Scientist: How does an antibody grip a surface that mixes acidic side chains, exposed backbone and an aromatic tail? That is the problem posed by an antitoxin Xre/MbcA/ParS-like toxin-binding domain-containing protein from Betaproteobacteria.

The target sequence: MVGSELIVQRVEGKLAKKHSIRAQAEADLLRLIEKIIQESGDAESFNASAWLKRWLAAPNPALNAATPNSYMGTKEGRSLVAGLLEKMQSGAFA

The starting Fv, numbered sequentially along each chain: VH: QVQLVQSGAEVKKPGSSVKVSCKASGGTFSYLVISWVRQAPGQGLEWMGWIISVSGKTNYAQKFQGRVIITADESSNTAYMELNSLKSEDTAVYYCAKLRPIYPNGPLGLSYPYFDIWGQGTMVTVSS VL: DIVLTQTPLSLPVSLGDQASISCRSSQSLLTSNGINLLHWYLQKPGQSPKLLIYKASKRASGVPDRFSGSGSGTDFTLKISRVEAEDLGVYFCSQTLNVTSITFGAGTKLELK

Predicted complex (target, then binder):
């Protein structure tokens, strides 16, 4: 195995790990919104996956108009985004 | 499924206050909107107000503005309703009930509330 | 405030009868999305109210299909196709169109003749 092949394999491994962490974080957020809607929402015609995709991509006032997606690259950002989702009932009846 | 368990019956004198508790279990307290509804003996139901557990935001029925205080304590999963300056006409069973809303911020921000779970009720008797 | 008028206030029945209860609203309860924010609760003797029908016509979990809700706008009806002993009690309609002034009908007592 030539040294350049070992370097490429190492870079590909690190990229795959980052994609896996991001995919797991998004799956966790999906489970979170499903739990919130199951407990306190109206689940009948709610598409949690489609809603979450739109919510992650939309500017958010609590993030000074940044998107939740822009925070998903770090552990601290993912925790912040999960916290926003946990608190979405705070806007009830607003 | 969420369950709501209320504190026991109380006997109060006119001019005093009462504080009724509503402990939630079987769900996530911060996802709850807790409402209070009373029923005088032989009478119908009367909405008093609600609280959004996670923020502490309240809304009170006009009739009870200035006399009712609704609070939530996340550490104990308990909502409270305090009614001040009690009169004999405040004699009633007081219920807590869960409002069921959808409030996703953004393009799905629809809310169609109704009471899905009720506590067992707390009798408050106001007499001299 | 949105006033809900229930009729009749007392409905004597024999077991197995069909029963019909009306709730009339002083304002339309129909949202722009086509949802009627009118709900029905049953309070059995000595118990707290329990959700029966929500959004005019949707049965709550565990509610038998002999209960049906209908109506739109200002006029709503709850029907019981075959009254059973466990159906006895007081039926309340309620509106949540105005979440800052939630109101109830006066109740209809379903009782044995």
């Amino acid at each position: 195995m030539v040294g350049s092949e070992l370097i490429v394999q190492r870079v590909e491994g690190k990229l795959a790990k980052k994609h896996s962490i991001r995919a797991q974080a998004e799956a966790d957020l999906l489970r979170l919104i499903e739990k919130i809607i199951q407990e306190s929402g109206d689940a009948e015609s709610f598409n949690a996956s489609a809603w979450l995709k739109r919510w992650l991509a939309a500017p958010n006032p609590a993030l000074n108009a940044a998107t939740p997606n822009s925070y998903m690259g770090t552990k601290e950002g993912r925790s912040l985004v999960a916290g926003l989702l946990e608190k979405m009932q705070s806007g009830a009846f607003a | 499924q969420v369950q709501l368990v209320q504190s026991g019956a109380e006997v109060k004198k006119p001019g005093s206050s009462v504080k009724v508790s509503c402990k939630a279990s079987g769900g996530t307290f911060s996802y709850l909107v807790i409402s209070w509804v009373r029923q005088a003996p032989g009478q119908g139901l009367e909405w008093m107000g609600w609280i959004i557990s996670v923020s502490g935001k309240t809304n009170y029925a006009q009739k009870f503005q200035g006399r009712v205080i609704i609070t939530a304590d996340e550490s104990s999963n308990t909502a409270y309703m305090e009614l001040n300056s009690l009169k004999s006409e405040d004699t009633a069973v007081y219920y807590c009930a869960k409002l069921r809303p959808i409030y996703p911020n953004g393009p799905l921000g629809l809310s169609y509330p109704y009471f899905d779970i009720w506590g067992q009720g707390t009798m408050v008797t106001v007499s001299s | 405030d949105i006033v809900l008028t229930q009729t009749p206030l007392s409905l004597p029945v024999s077991l197995g009868d069909q029963a019909s209860i009306s709730c009339r609203s002083s304002q339309s309860l129909l949202t722009s999305n086509g949802i009627n924010l009118l709900h029905w609760y049953l309070q059995k003797p000595g118990q707290s109210p329990k959700l029966l029908i929500y959004k005019a016509s949707k049965r709550a979990s565990g509610v038998p299909d002999r209960f049906s809700g209908s109506g739109s706008g200002t006029d709503f009806t709850l029907k019981i196709s075959r009254v059973e002993a466990e159906d006895l009690g007081v039926y309340f309609c309620s509106q949540t169109l105005n979440v800052t002034s939630i109101t109830f009908g006066a109740g209809t007592k379903l009782e044995l003749k």

Colleague: All structures and binding effects here are computed estimates, untested by experiment. Initially, VH Tyr31 lies against the target's helix around Ile36, while VH Val33, Trp50, Leu99 and Pro113 surround Phe93 in the target's tail. VL lysines face the target's acidic loop.

Scientist: What does VH G27K+P101A do, in CDR-H1 and CDR-H3?

Colleague: It is predicted to weaken binding. Gly27 grazed target Glu39, and Pro101 the loop from target Ser40 to Asp42. Both replacements could alter backbone flexibility, but no reliable pose emerges to explain the loss.

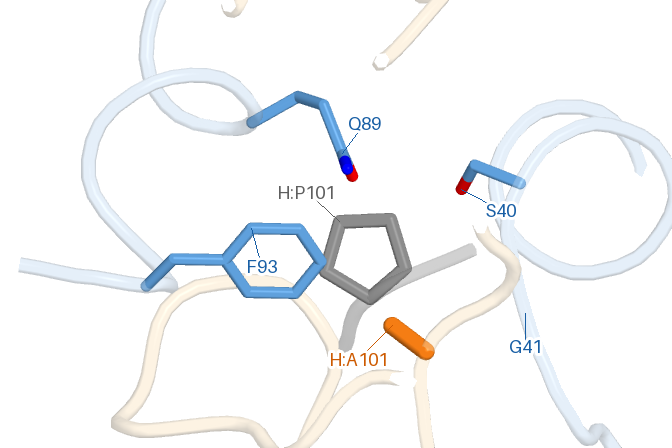
VH P101A near target Ser40, Gly41, Gln89 and Phe93, with old side chains gray, new ones orange and target residues blue. The close-ups each come from a single predicted structure, whose polar contacts are dashed; some don't hold up in repeat predictions, and the text doesn't count them.

Scientist: And VH I52N+I102M+P104N, in CDR-H2 and CDR-H3?

Colleague: That variant is a far poorer predicted binder. Ile52 rested on target Ala92 and Pro104 on target Trp51 and Met88, while Ile102 made only glancing contact. Polar asparagines may suit those nonpolar partners badly, though the new pose is uncertain.

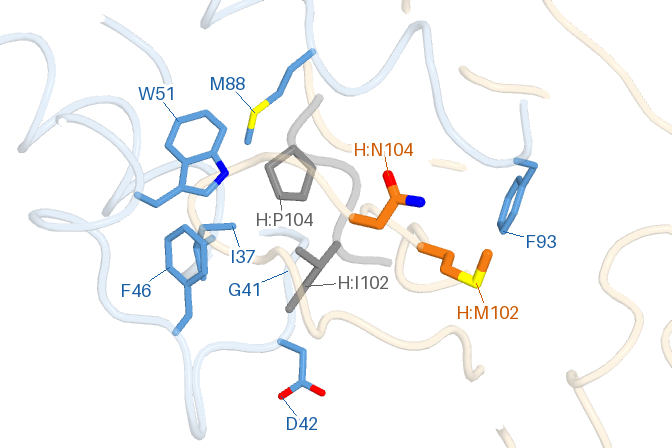
VH I102M+P104N laid onto the earlier pose, near target Ile37, Phe46, Trp51 and Met88.

Scientist: What about VL Y54N+K55N, at the start of CDR-L2?

Colleague: Binding is predicted to weaken sharply. Framework Tyr54 brushed target Glu44, and Lys55 formed a salt bridge with target Asp42. Losing that charge is a plausible cause, but no dependable pose confirms it.

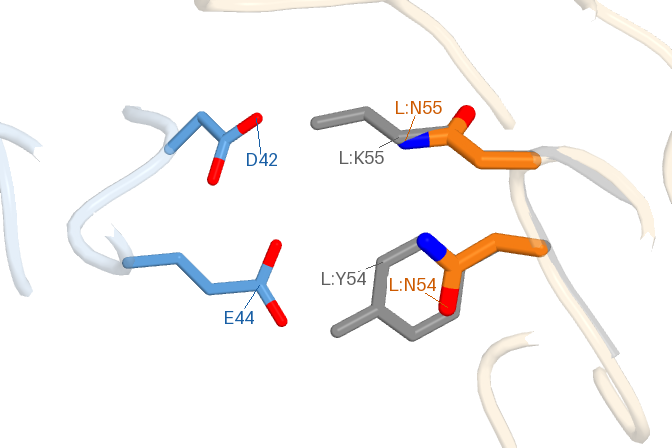
VL Y54N+K55N laid onto the earlier pose, beside target Asp42 and Glu44.

Scientist: How does VH R100V+P104Y+S111E fare, all within CDR-H3?

Colleague: It is less likely to bind, by the model, and its placement is unresolved. Arg100 hydrogen-bonded to the backbone of target Gln38 and Gly41, which valine's side chain cannot do. The variant also enlarges Pro104 and puts a charge where Ser111 skimmed target Phe93.

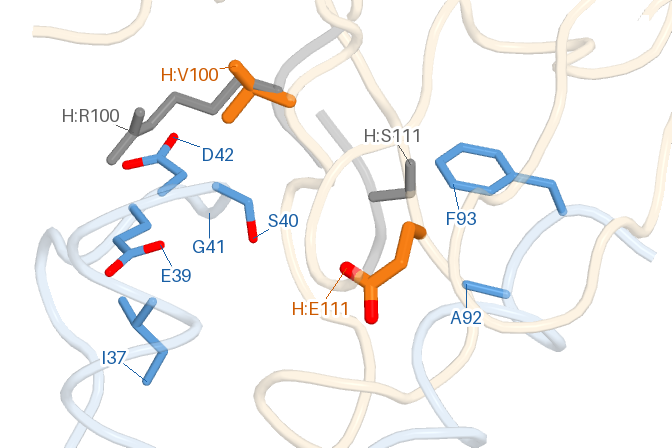
VH R100V+S111E with target Ile37, Ser40, Gly41 and Phe93.

Scientist: What happens with VH S55N+L108Q, in CDR-H2 and CDR-H3?

Colleague: It is predicted to strengthen binding and becomes the parent sequence. Asn55 keeps serine's contact with target Ser90 and adds a hydrogen bond to its backbone. Gln108 gives up leucine's packing on target Trp51. The new bond may outweigh that loss, though neither replacement appears alone.

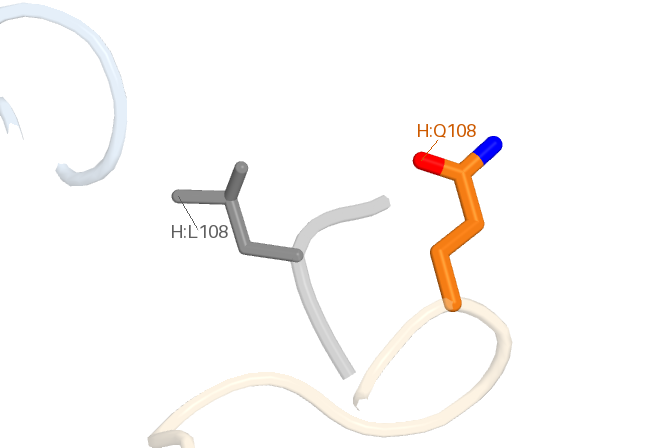
VH L108Q, with the old binder laid onto the new pose and no target residue close enough to draw.

Scientist: And VH T28S+S30A, in CDR-H1?

Colleague: We should expect a much weaker binder. Thr28 hydrogen-bonded to target Lys35 and Glu39, while Ser30 lay at the edge of target Glu86 and Gln89. Serine keeps threonine's hydroxyl, and with no trustworthy pose the cause is unclear.

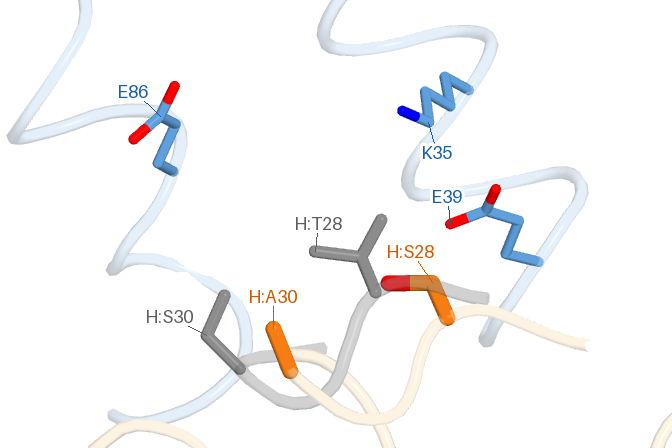
VH T28S+S30A near target Lys35, Glu39 and Glu86.

Scientist: What about VH S30Y+N105G, in CDR-H1 and CDR-H3?

Colleague: This is predicted to impair binding severely. Ser30 had little contact and Asn105 nothing lasting. Tyrosine might crowd the interface or glycine loosen the loop, but the model cannot place the variant confidently.

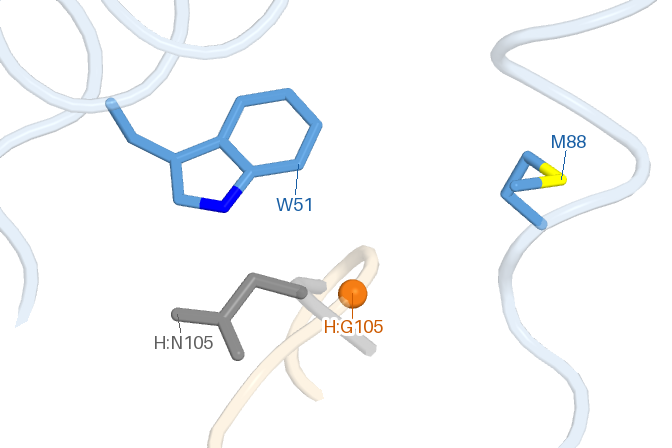
VH N105G near target Trp51 and Met88.

Scientist: How about VH P101K + VL V99T, in CDR-H3 and CDR-L3?

Colleague: That is expected to be a stronger binder, and it becomes the parent sequence. Pro101 rested on target Gly41 and Asp42. Lys101 makes backbone-to-backbone hydrogen bonds with target Ser40 and Asp42, bonds to the backbone of target Gln89 and packs on Phe93. Unlike proline, lysine has a backbone NH to donate, which may help.

VL Thr99 keeps valine's packing on target Phe93 and adds a hydrogen bond to the target's Ala94 backbone. The pose also shifts, bringing VH Tyr103 onto target Ile37, so the credit cannot be divided.

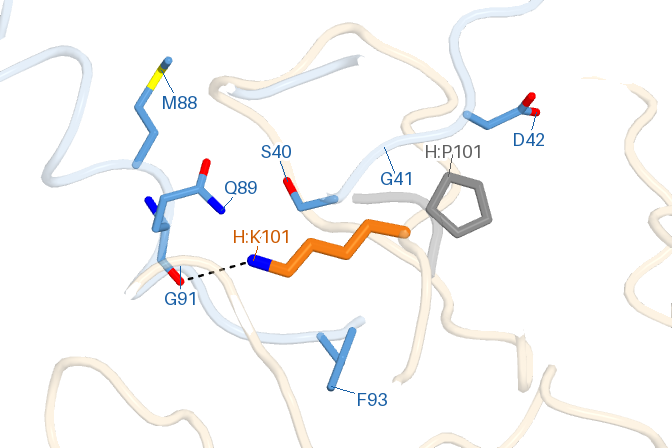
VH P101K among target Ser40, Asp42, Gln89 and Phe93.

Scientist: What follows from VH V54A+K57H + VL N33D, in CDR-H2 and CDR-L1?

Colleague: Binding is predicted to improve, making this the parent sequence. Ala54 sits on target Ser90 as valine did, and the other positions have no stable contact before or after. VL Tyr54 gains a hydrogen bond to target Asp42, but the replacements' own contacts don't explain the gain.

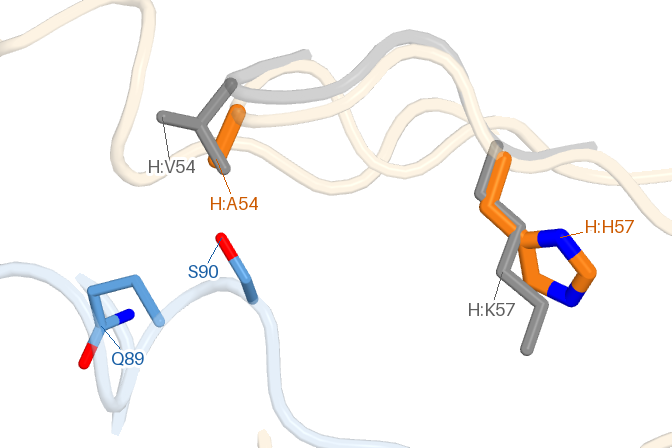
VH V54A+K57H near target Gln89 and Ser90.

Scientist: And VH I52Q+S111D + VL K58R, in CDR-H2, CDR-H3 and CDR-L2?

Colleague: It is far less likely to bind, by the model. Gln52 loses isoleucine's light touch around target Ser90, and Asp111 loses serine's backbone bond with target Ala94. VL Arg58 pairs with target Asp42, where lysine paired with Glu44. The pose shifts and VH Val33, Trp50 and Leu99 lose their packing on target Phe93, probably a substantial cost.

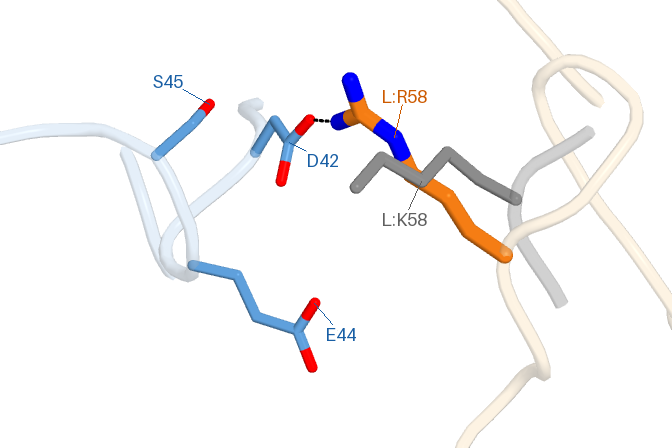
VL K58R beside target Asp42, Glu44 and Ser45.

Scientist: What does VH T28S+R100V+P113Q do, in CDR-H1 and CDR-H3?

Colleague: It is predicted to weaken binding greatly. Ser28 keeps the bonds to target Glu39, and Gln113 still meets target Phe93, though with a more polar side chain. Val100 touches target Gly41 and Asp42 but lacks arginine's bonds to the target backbone. That loss may matter, since both variants containing R100V are poorer predicted binders.

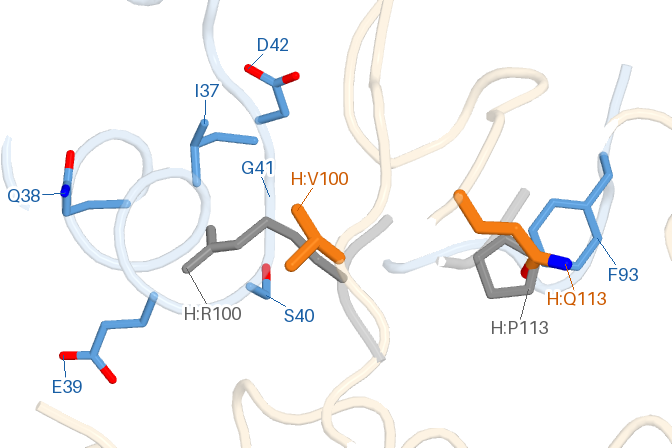
VH R100V+P113Q with target Gln38, Gly41, Asp42 and Phe93.

Scientist: What about VH Y103L+L110M, in CDR-H3?

Colleague: This is a much poorer predicted binder. Leu103 reaches target Phe46 and Trp51 as well as tyrosine's partner Ile37, but VH Pro107 loses Ile37 and Phe46. Leu110 covered target Ala92, Phe93 and Ala94, whereas methionine retains only Ala94. The new packing apparently fails to compensate.

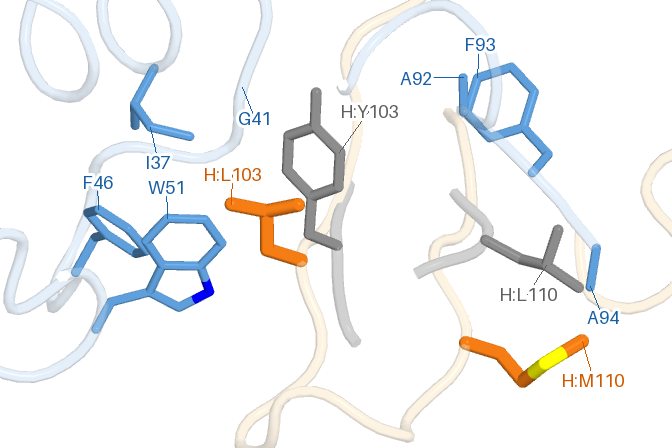
VH Y103L+L110M with target Ile37, Phe46, Trp51 and Ala92 to Ala94.

Scientist: And VH Q108L+P113F, in the same loop?

Colleague: The pair is predicted to impair binding. In the parent sequence, Gln108 now packs on and hydrogen-bonds to target Trp51. Leucine trades that bond for wider packing, adding target Trp55 and Met88. Phe113 contacts target Phe93 as proline did, and VL Tyr54 loses its bond to target Asp42. The lost bonds may count for more than the added nonpolar contact.

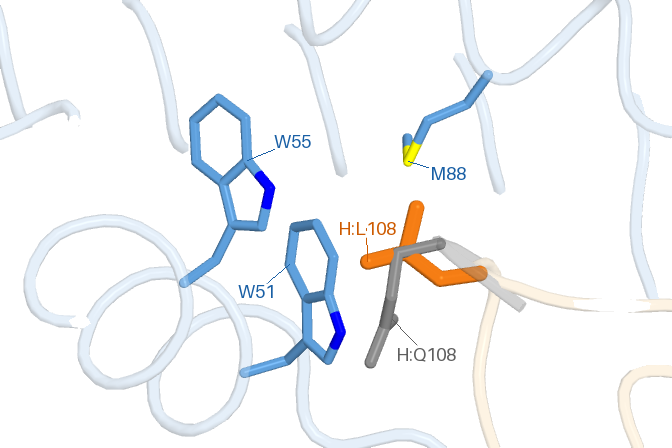
VH Q108L beside target Trp51, Trp55 and Met88.

Scientist: How does VH A54I+K101L+L110P fare, in CDR-H2 and CDR-H3?

Colleague: It is expected to be a far weaker binder. Ile54 contacts target Glu86 and Lys87 instead of Ser90. Leu101 preserves the backbone pairing but loses lysine's bond to target Gln89, and Pro110 holds only Ala94 of the target's tail. Any of these could contribute.

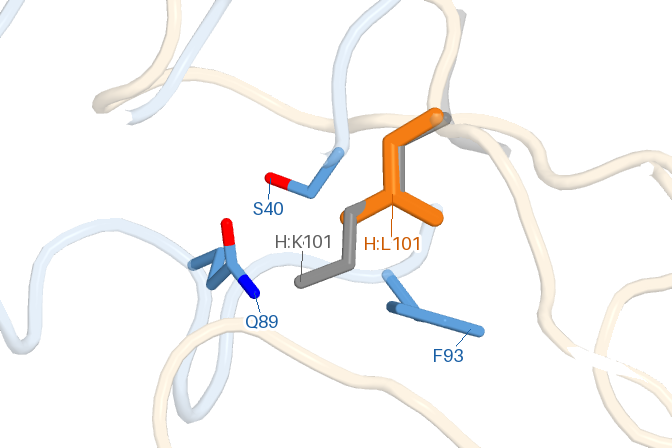
VH K101L with target Ser40, Gln89 and Phe93.

Scientist: What about VH K101Q+L110F+Y114H, in CDR-H3?

Colleague: Binding is predicted to weaken markedly. Gln101 also keeps the backbone pairing without the bond to target Gln89. Phe110 loses leucine's packing on target Ala92 and Phe93, and His114 loses tyrosine's faint contact with target Asp42. The recurring losses suggest that Lys101 and Leu110 fit particularly well, though no variant isolates either.

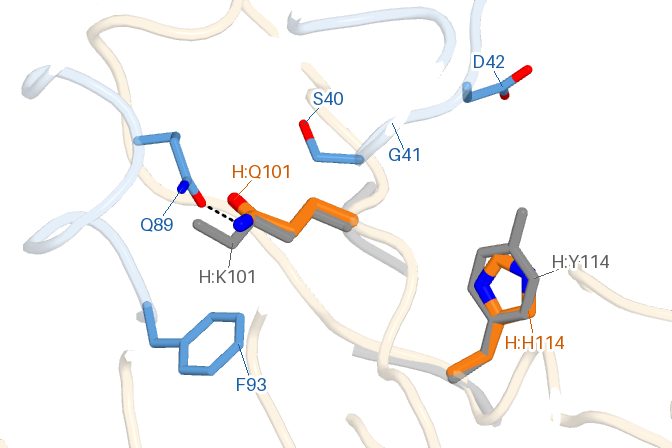
VH K101Q+Y114H near target Ser40, Asp42, Gln89 and Phe93.

Scientist: Which design comes out best overall?

Colleague: The one carrying VH V54A+S55N+K57H+P101K+L108Q and VL N33D+V99T. It is a far better predicted binder than the start, with moderate confidence in its interface.

Its sequence: VH: QVQLVQSGAEVKKPGSSVKVSCKASGGTFSYLVISWVRQAPGQGLEWMGWIISANGHTNYAQKFQGRVIITADESSNTAYMELNSLKSEDTAVYYCAKLRKIYPNGPQGLSYPYFDIWGQGTMVTVSS VL: DIVLTQTPLSLPVSLGDQASISCRSSQSLLTSDGINLLHWYLQKPGQSPKLLIYKASKRASGVPDRFSGSGSGTDFTLKISRVEAEDLGVYFCSQTLNTTSITFGAGTKLELK

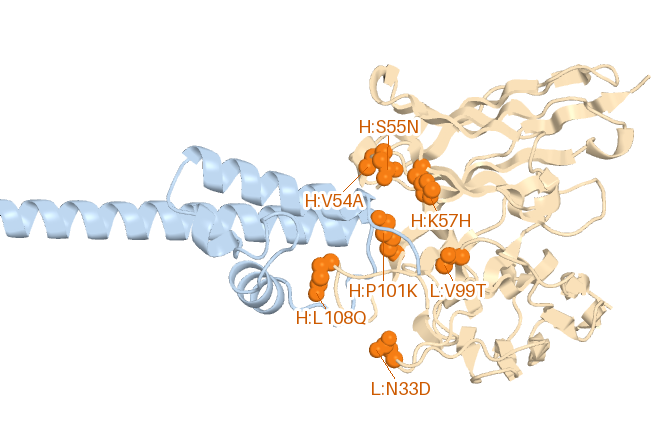
The final complex, target pale blue and binder pale orange, with side chains that differ from the start as orange spheres.

Scientist: So what does this target want from a binder?

Colleague: The predictions favor a largely nonpolar enclosure for target Phe93, built from VH Val33, Trp50, Leu99, Leu110 and Pro113. VL Thr99 joins in while bonding to the target's terminal backbone, as VH Ser111 also does. The target's Ile37, Phe46, Trp51 and Met88 patch takes the ring of VH Pro107, flanked by VH Tyr103 and polar Gln108.

They also favor long, basic donors at VH 98, 100 and 101 for the exposed backbone around target Gln38 to Gly41 and at Gln89. Hydroxyl-bearing VH Thr28 and Tyr31 serve target Glu39 and Glu86, while VL Tyr54, Lys55 and Lys58 meet target Asp42 and Glu44.

They disfavor stripping those basic side chains, replacing VH Leu110 even with another nonpolar residue, placing acids at VH 111, and trading hydrogen bonds for bulk. Since every variant combines replacements, each preference remains an inference.